# Designing a nanobody against RsmG

The target is 16S rRNA (guanine(527)-N(7))-methyltransferase RsmG from Candidatus Pelagibacteraceae.

Target sequence: MQKEEVLQILKKKIGFSYNSVDKLEIYHDFLIKSNKKYNLISKNTEKNIWHRHILDSAQLLLFINLKSKTVIVDLGTGAGFPGLVLAIYGDSIPFHVKLYEKSPVKRAFLREIIKKLTLKKC

Starting nanobody, our first baseline, numbered sequentially along the chain: QVQLVESGGGLVQAGGSLRLSCAASGFTPGYYIMYWYRQAPGKEREWVAAIDSSDGDTEYADSVKGRFTISRDNAKNTVYLQMNSLKPEDTAVYYCYVNRGGQYWGQGTQVTVSA

Backbone model:
């Protein structure tokens, strides 16, 4: 599945705002750039990020009824899947995502991208 | 390679109107979303409006919905922001923006709305 097709599904079917779609693109670009330095994800993962990771993470939203004060916990989020994708969707909705990651390098990446995207509910 | 140039800013009284233009060049053919953002003095840059290049679908920030209209002219590769019923709170530098393998910003055009 091509990136353009993924973006259309995210907007039209799942309901990401265009502002949130921009944040997903920034997250993707920063992850690819960071991966050149820190090997956060495998090269096979890198090839399939939009379909196998971003879209798959976002599809959880079709099965979850997010309401005010909902808290989602992502244990072992790694490079932020699924938790950051959900947090980007929910930036305009009153629910929270808690990300847990043991690796100091991955935690530093997560803190930096959360700051870069101004994610208030992580 | 991608270049965005805004125009149409100026000084206007509250209740007035302005039309901003964003001329885009250096695009390869394909899908993109064009955005307007604004930044008031002492505040963070905030999203204002977006338009989808494929079907012309639009979306607006709540603070401008019903007053601003984003549109595009594909033949001229230009995106517009029609701003009506302007308020002093709309005073800001307005930027067009696209993310296409990188973040590309225009240099901005000043809009000042006097009471």

All structures and binding effects here are computed predictions, not laboratory measurements.

## 1. D52E, S53N, S54R

Would these CDR2 mutations be worth keeping?

Prediction: No, modelled binding declines, so the baseline stays.

Binder D52 hydrogen-bonds to target Q8 and Y18, while binder S53 and S54 make little or no contact. The mutant cannot be placed reliably on the target. Longer side chains may crowd this loop, though no single mutation can be blamed.

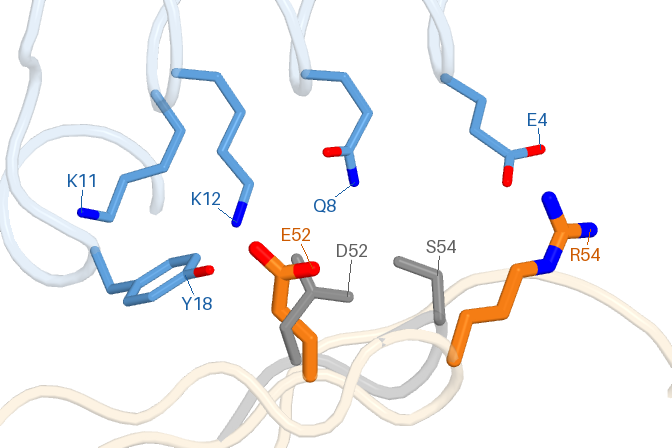
D52E and S54R are overlaid on the baseline pose, with old side chains gray, new ones orange, and target residues, including Q8 and Y18, blue. In every panel, a dashed line is a polar contact in that particular model; some don't hold up in repeat predictions, and the text doesn't count them.

## 2. I33A, N99R, Q103L

Up, down, or flat: binding after these mutations?

Prediction: Sharply down in the model. None is kept.

In the baseline, binder I33 rests against target Y18, binder N99 hydrogen-bonds to target D22, and binder Q103 lies against target I26. No dependable pose emerges for the mutant. Alanine would cover less of the target's ring, and arginine, despite its suitable charge, may be too long to replace asparagine.

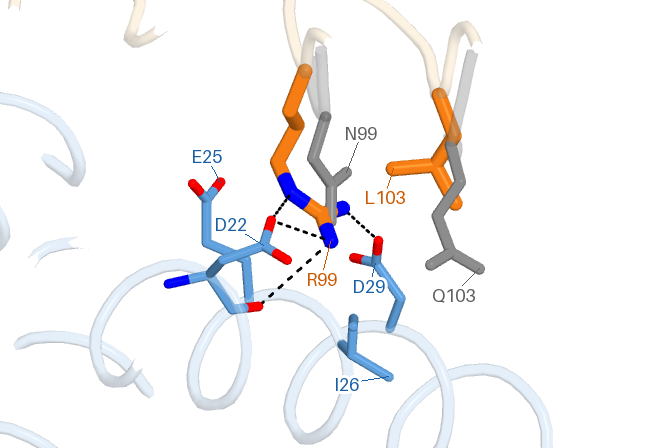
N99R and Q103L are shown with target D22, E25, I26 and D29.

## 3. I33L, E59Y, N99Q

If only these mutations were made, would binding stay the same?

Prediction: No, it is expected to fall steeply. The baseline stands.

Binder E59, in CDR2, forms a salt bridge with target K11 and a hydrogen bond to the backbone of target Y18. Tyrosine removes that negative charge, while the other mutations reshape side chains facing target Y18 and D22. The new arrangement is uncertain, and their effects cannot be separated.

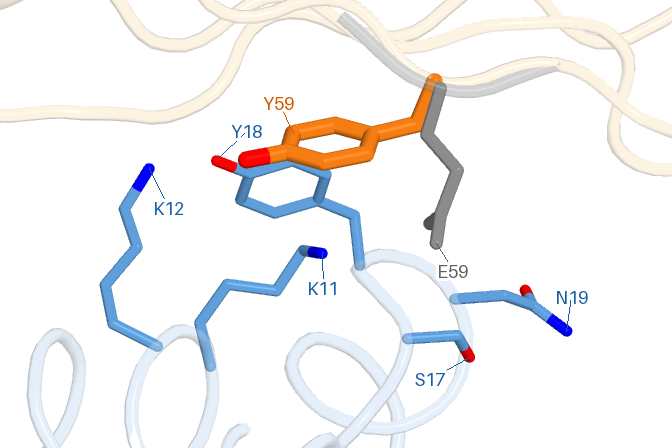
E59Y is overlaid on the baseline pose near target K11, S17 and Y18.

## 4. Y97L

So if I introduce Y97L, does binding go down?

Prediction: Yes, computed binding drops. Tyrosine stays.

Binder Y97, in CDR3, both touches and hydrogen-bonds to target D22. Leucine has no polar group to offer a carboxylate, which may explain why this design has no convincing pose.

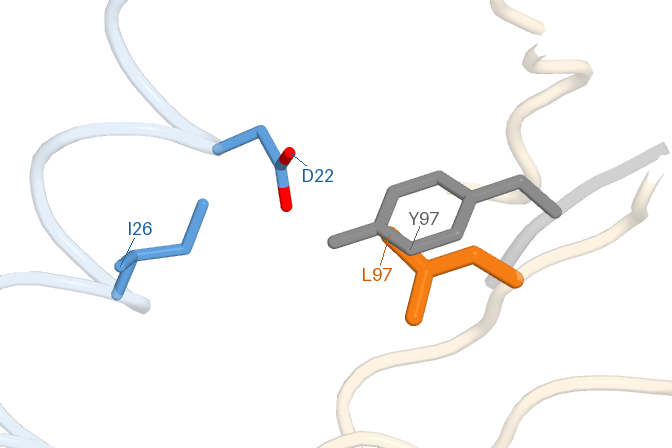
Y97L is shown with target D22 and I26.

## 5. I33G, N99D, G102S

Would this combination be worth adopting?

Prediction: No, modelled binding is far weaker, and the design is dropped.

Glycine removes the CDR1 side chain that meets target Y18. N99D turns a hydrogen-bond partner of target D22 into a like charge, probably causing repulsion. Binder G102 has no stable contact to lose. Without a reliable mutant pose, these explanations remain inferences.

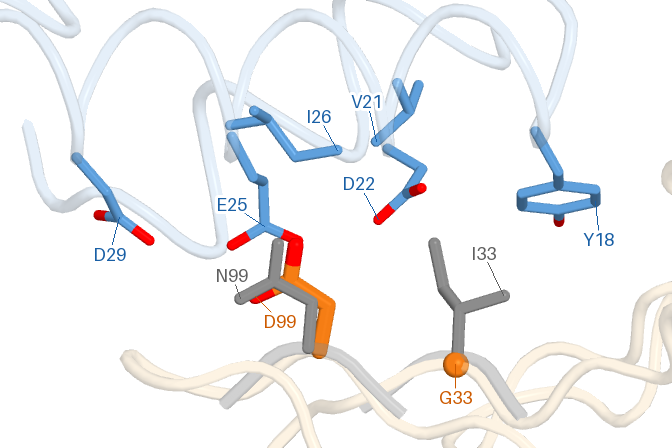
N99D and I33G are overlaid on the baseline pose near target Y18, D22 and E25.

## 6. Y97Q

Up, down, or flat: binding after Y97Q?

Prediction: Down, as computed. The baseline is unchanged.

Glutamine can donate hydrogen bonds, yet like leucine it leaves the pose unresolved. Polarity alone seems insufficient: binder position 97 may need a donor with enough reach to meet target D22, as tyrosine does.

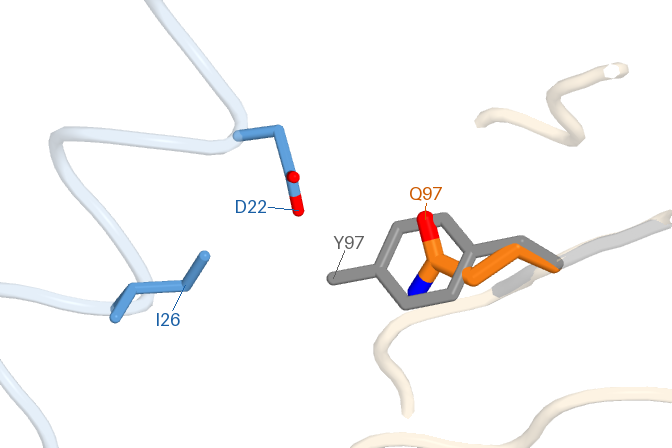
Y97Q is overlaid on the baseline pose beside target D22 and I26.

## 7. D57F

If D57F were the only difference from the baseline, would binding remain the same?

Prediction: Yes, it is expected to stay about the same. D57F is not adopted.

Binder D57, in CDR2, forms a salt bridge with target K12 and a hydrogen bond with target Y18. Phenylalanine trades both for packing against that tyrosine. Hydrogen bonds from binder D52 to target Q8 and binder N99 to target D22 also disappear. Aromatic contact plausibly offsets the polar losses.

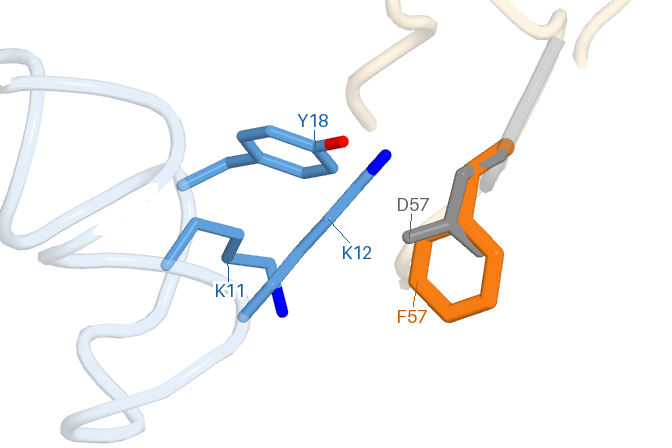
D57F is shown with target K11, K12 and Y18.

## 8. D57N, E59I, N99S

If I introduce these together, does binding go down?

Prediction: Yes, modelled binding drops a long way. All are discarded.

The mutations remove the charges that pair with target K12 and K11 and shorten a partner of target D22. No trustworthy pose results. Since design 7 tolerates a neutral binder position 57, losing that charge is unlikely to be the whole explanation.

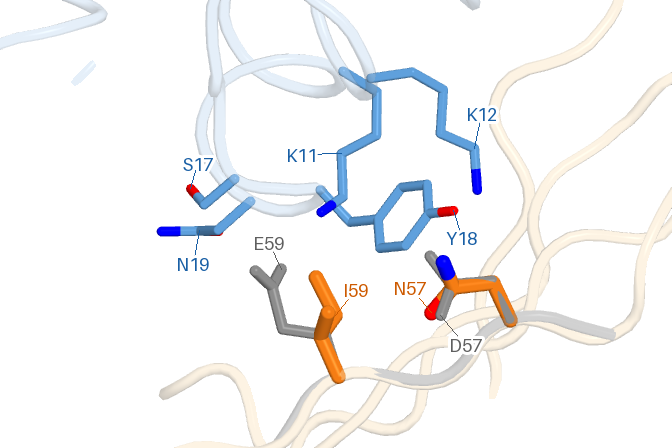
E59I and D57N are overlaid on the baseline pose near target K11, K12 and Y18.

## 9. A50V

Would A50V be worth keeping for binding purposes?

Prediction: No, computed binding declines severely. Alanine stays.

Binder A50, in CDR2, sits directly against target Y18. Valine is only modestly larger, yet the nanobody no longer docks convincingly. The likely reason is a tight fit around the target's ring, with room for a methyl group but not a branched side chain.

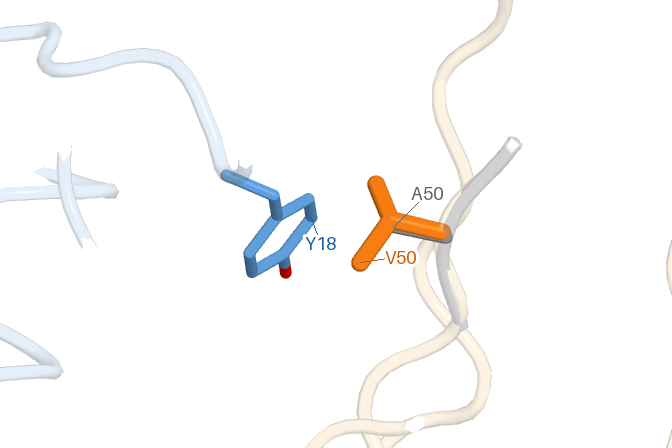
A50V is overlaid on the baseline pose beside target Y18.

## 10. Y35L, A50P, E59I

Up, down, or flat: binding with this set?

Prediction: Far down in the model. The baseline holds.

All the original side chains touch target Y18, and binder Y35 and E59 also hydrogen-bond to its backbone. Their nonpolar replacements cannot make those bonds, and proline may distort the binder's strand. The mutant's own contacts cannot be established.

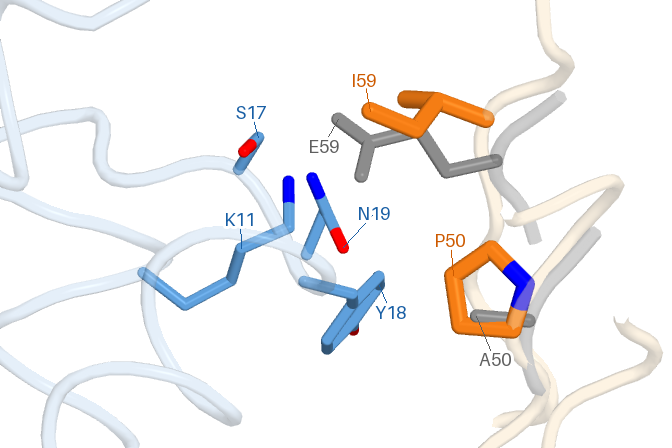
E59I and A50P are overlaid on the baseline pose near target K11, S17 and Y18.

## 11. Y31L, A50V, S54G

Would binding be unchanged by these mutations?

Prediction: No, a large decrease is expected. None carries forward.

Binder Y31, in CDR1, lies against target E4 and L7 and hydrogen-bonds to target Q8, which binder S54 only grazes. The mutant has no well-defined pose. A50V alone causes a large predicted loss, so this design says little about the other mutations.

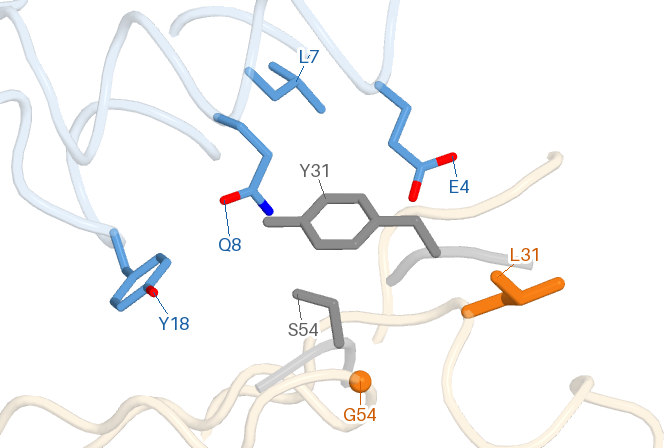
Y31L and S54G are overlaid on the baseline pose near target E4, L7 and Q8.

## 12. D52N

So if I introduce D52N, does binding go down?

Prediction: No, modelled binding rises greatly. This design becomes the baseline.

Binder N52 still rests against target Y18, but lacks the aspartate's hydrogen bonds to it and to target Q8. Binder Y31 and framework Y37 also lose hydrogen bonds, to target Q8 and N19 respectively. In exchange, binder D57 settles against target Y18, and binder E59 against target K11.

These contacts do not readily explain so large a gain. Perhaps a neutral amide is easier to bury, or eases repulsion from nearby binder D55 and D57.

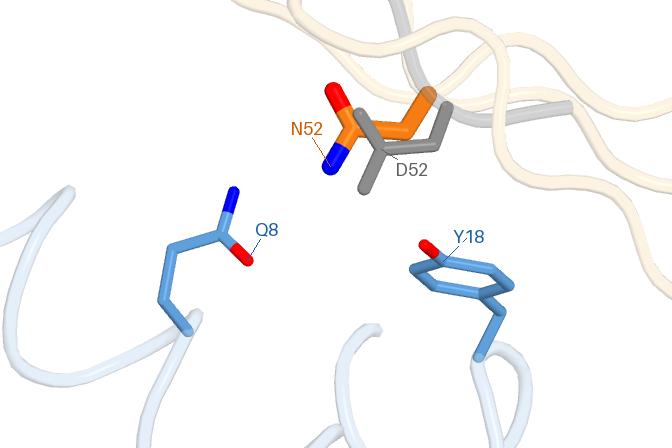
D52N is shown with target Q8 and Y18.

## 13. D55N

If D55N were added, would it be worth keeping?

Prediction: No, computed binding declines. The baseline keeps D52N alone.

Binder D55, in CDR2, forms a salt bridge with target K12, whereas asparagine merely brushes target Q8. Binder E59 also loses its packing against target K11, although binder Y37 regains its bond to target N19. In this setting, the charge pair appears useful.

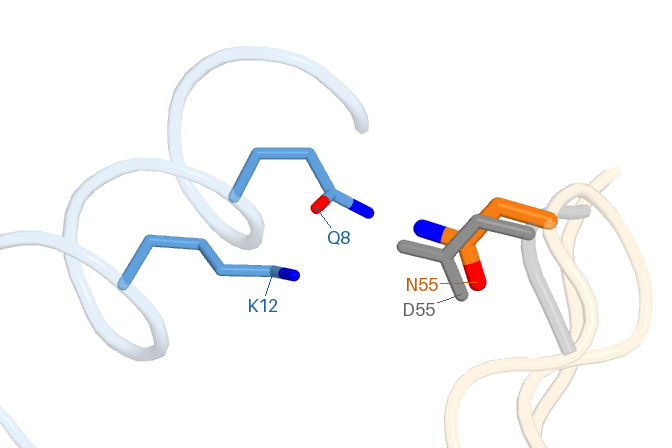
D55N is shown with target Q8 and K12.

## 14. Y31D, D57E, E59L

Up, down, or flat: binding after this combination?

Prediction: Steeply down, as modelled. The design is set aside.

Y31D replaces a ring lying on target E4 and L7 with an acid that may repel the glutamate. D57E lengthens a partner of target Y18, and E59L removes the charge paired with target K11. Any of these could contribute, and there is no reliable pose to distinguish them.

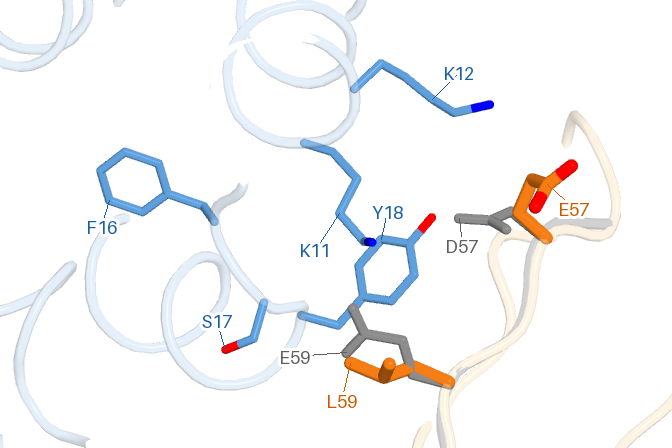
E59L and D57E are overlaid on the baseline pose near target K11, K12 and Y18.

## 15. Y35H, N52D, N99F

With only these differences, would binding remain the same?

Prediction: No, it is expected to decrease. The baseline stays.

Binder F99 exchanges a hydrogen bond to target D22 for packing along target E25, I26 and D29. Binder H35 still touches target Y18, but loses the bond to its backbone and the contact with target D22. N52D restores the aspartate's hydrogen bonds while undoing design 12's favorable mutation, so phenylalanine's own effect is unclear.

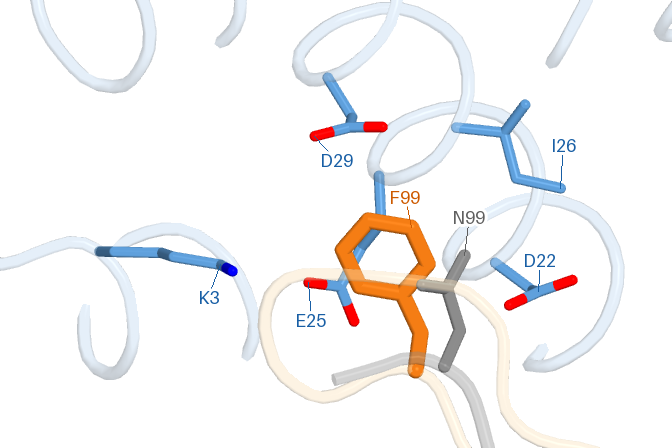
N99F is shown with target D22, E25, I26 and D29.

## 16. P29D, Y31F, D55N

If I make these mutations, does binding go down?

Prediction: Yes, computed binding drops. The set is not kept.

Binder position 29 makes no lasting contact either way, and binder F31 preserves the packing against target E4 and L7. Binder N55 hydrogen-bonds to target Q8 instead of pairing with target K12, while binder D57 loses hold of target Y18. The decline is consistent with that of D55N alone.

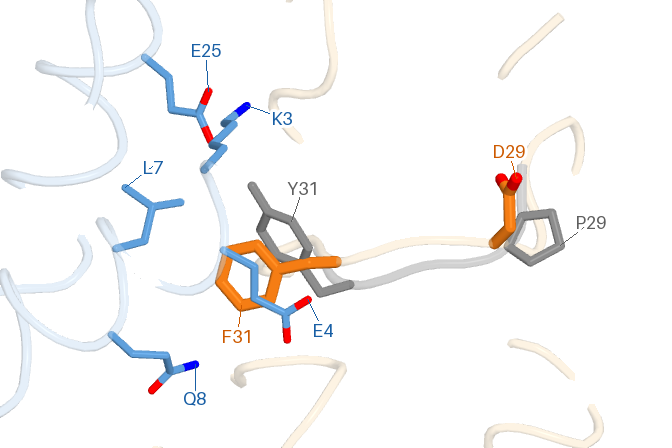
Y31F and P29D are shown with target K3, E4, L7 and Q8.

## 17. Y31F, S54R, Q103R

Would these mutations be worth adopting together?

Prediction: No, modelled binding weakens. The baseline is retained.

Binder R54 makes a new salt bridge with target E4, while binder F31 and R103 maintain the packing against target E4, L7 and I26. Binder Y37 regains its bond to target N19, but binder E59 no longer lies against target K11. The contacts do not clearly explain the decline; an added salt bridge guarantees nothing.

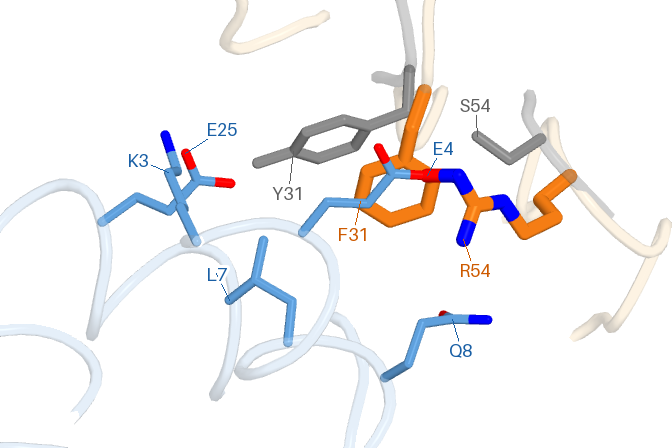
Y31F and S54R are shown with target K3, E4, L7 and Q8.

## 18. Y35W, D57N, G101R

Up, down, or flat: binding with these mutations?

Prediction: Far down, as computed. None is adopted.

Binder W35 keeps the hydrogen bond to target Y18's backbone but stops packing against that residue, which binder N57 now scarcely reaches. Binder R101 finds no stable partner, and binder Y37 replaces N99 in bonding to target D22. Looser enclosure of target Y18 is a plausible cause.

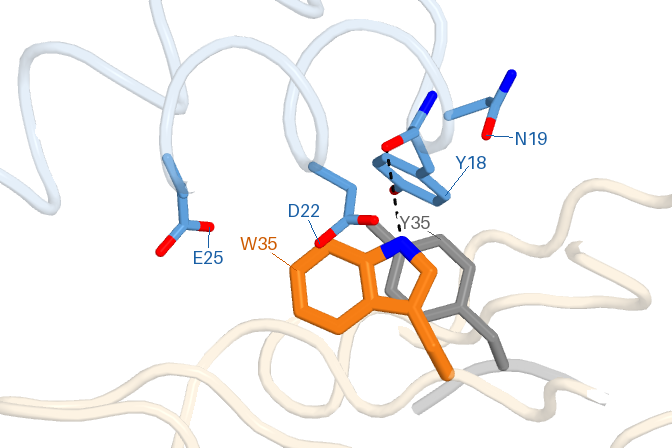
Y35W is shown with target Y18, N19, D22 and E25.

## 19. Y31F, D55N, Y97K

If these were the only differences from the baseline, would binding remain the same?

Prediction: No, it is expected to increase. All three join the baseline.

Binder K97 replaces tyrosine's hydrogen bond to target D22 with a salt bridge. Binder Y35 shifts its hydrogen bonding from target Y18's backbone to target D22's backbone and E25, and binder Y37 also bonds to target D22. Binder F31 extends its packing to target K3, while binder N55 trades the salt bridge with target K12 for a bond to target Q8.

A long, positive side chain suits this acidic patch, and the other two mutations fare poorly in design 16. That suggests a role for Y97K, but no design isolates it.

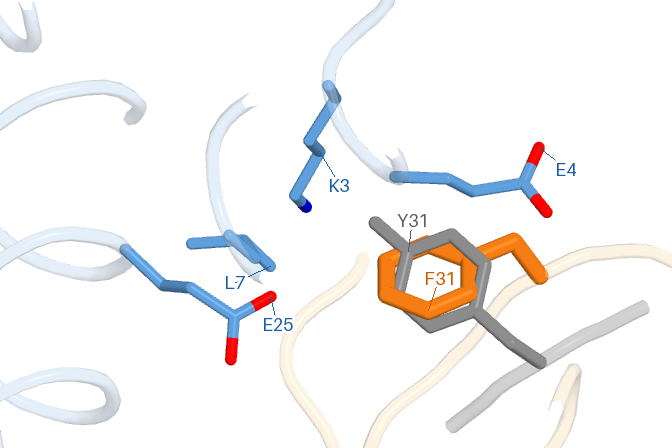
Y31F is shown with target K3, E4, L7 and E25.

## What this target wants from a binder

The best design carries Y31F, D52N, D55N and Y97K. It is predicted to bind far better than the starting nanobody, with a confidently modelled interface.

Final sequence: QVQLVESGGGLVQAGGSLRLSCAASGFTPGFYIMYWYRQAPGKEREWVAAINSSNGDTEYADSVKGRFTISRDNAKNTVYLQMNSLKPEDTAVYYCKVNRGGQYWGQGTQVTVSA

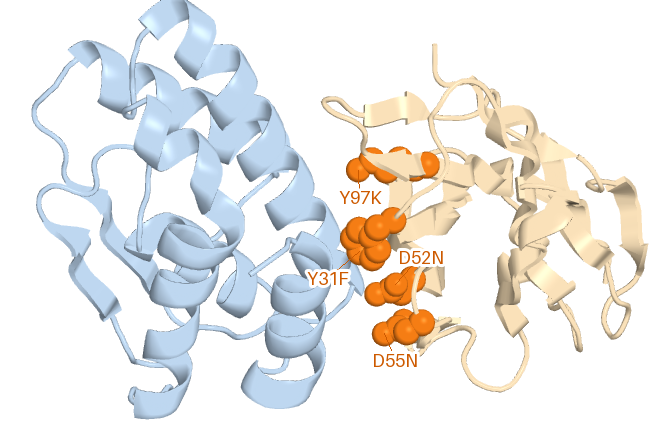
The final complex shows the target in pale blue and the binder in pale orange, with mutated side chains as orange spheres.

The predictions favor a close fit around target Y18, supplied by binder I33, Y35, A50, N52, D57 and E59. The clearest lessons are to keep position 50 small and to prefer asparagine to aspartate at 52. Position 57 tolerates phenylalanine, at least in the starting design.

They also favor complementary charges: binder E59 and D57 facing target K11 and K12, and a long donor at binder 97 reaching target D22, supported by binder Y37 and N99. An aromatic ring at binder 31 covers target E4 and L7. Binder W47 meets target N19, while the CDR3 loop reaches target I26 and D29.

The predictions argue against valine at binder 50, leucine or glutamine at 97, and D55N without accompanying changes. Every design altering binder I33, Y35, E59 or N99 fares worse, but always with other mutations present, so preserving them is a sensible precaution rather than an established requirement.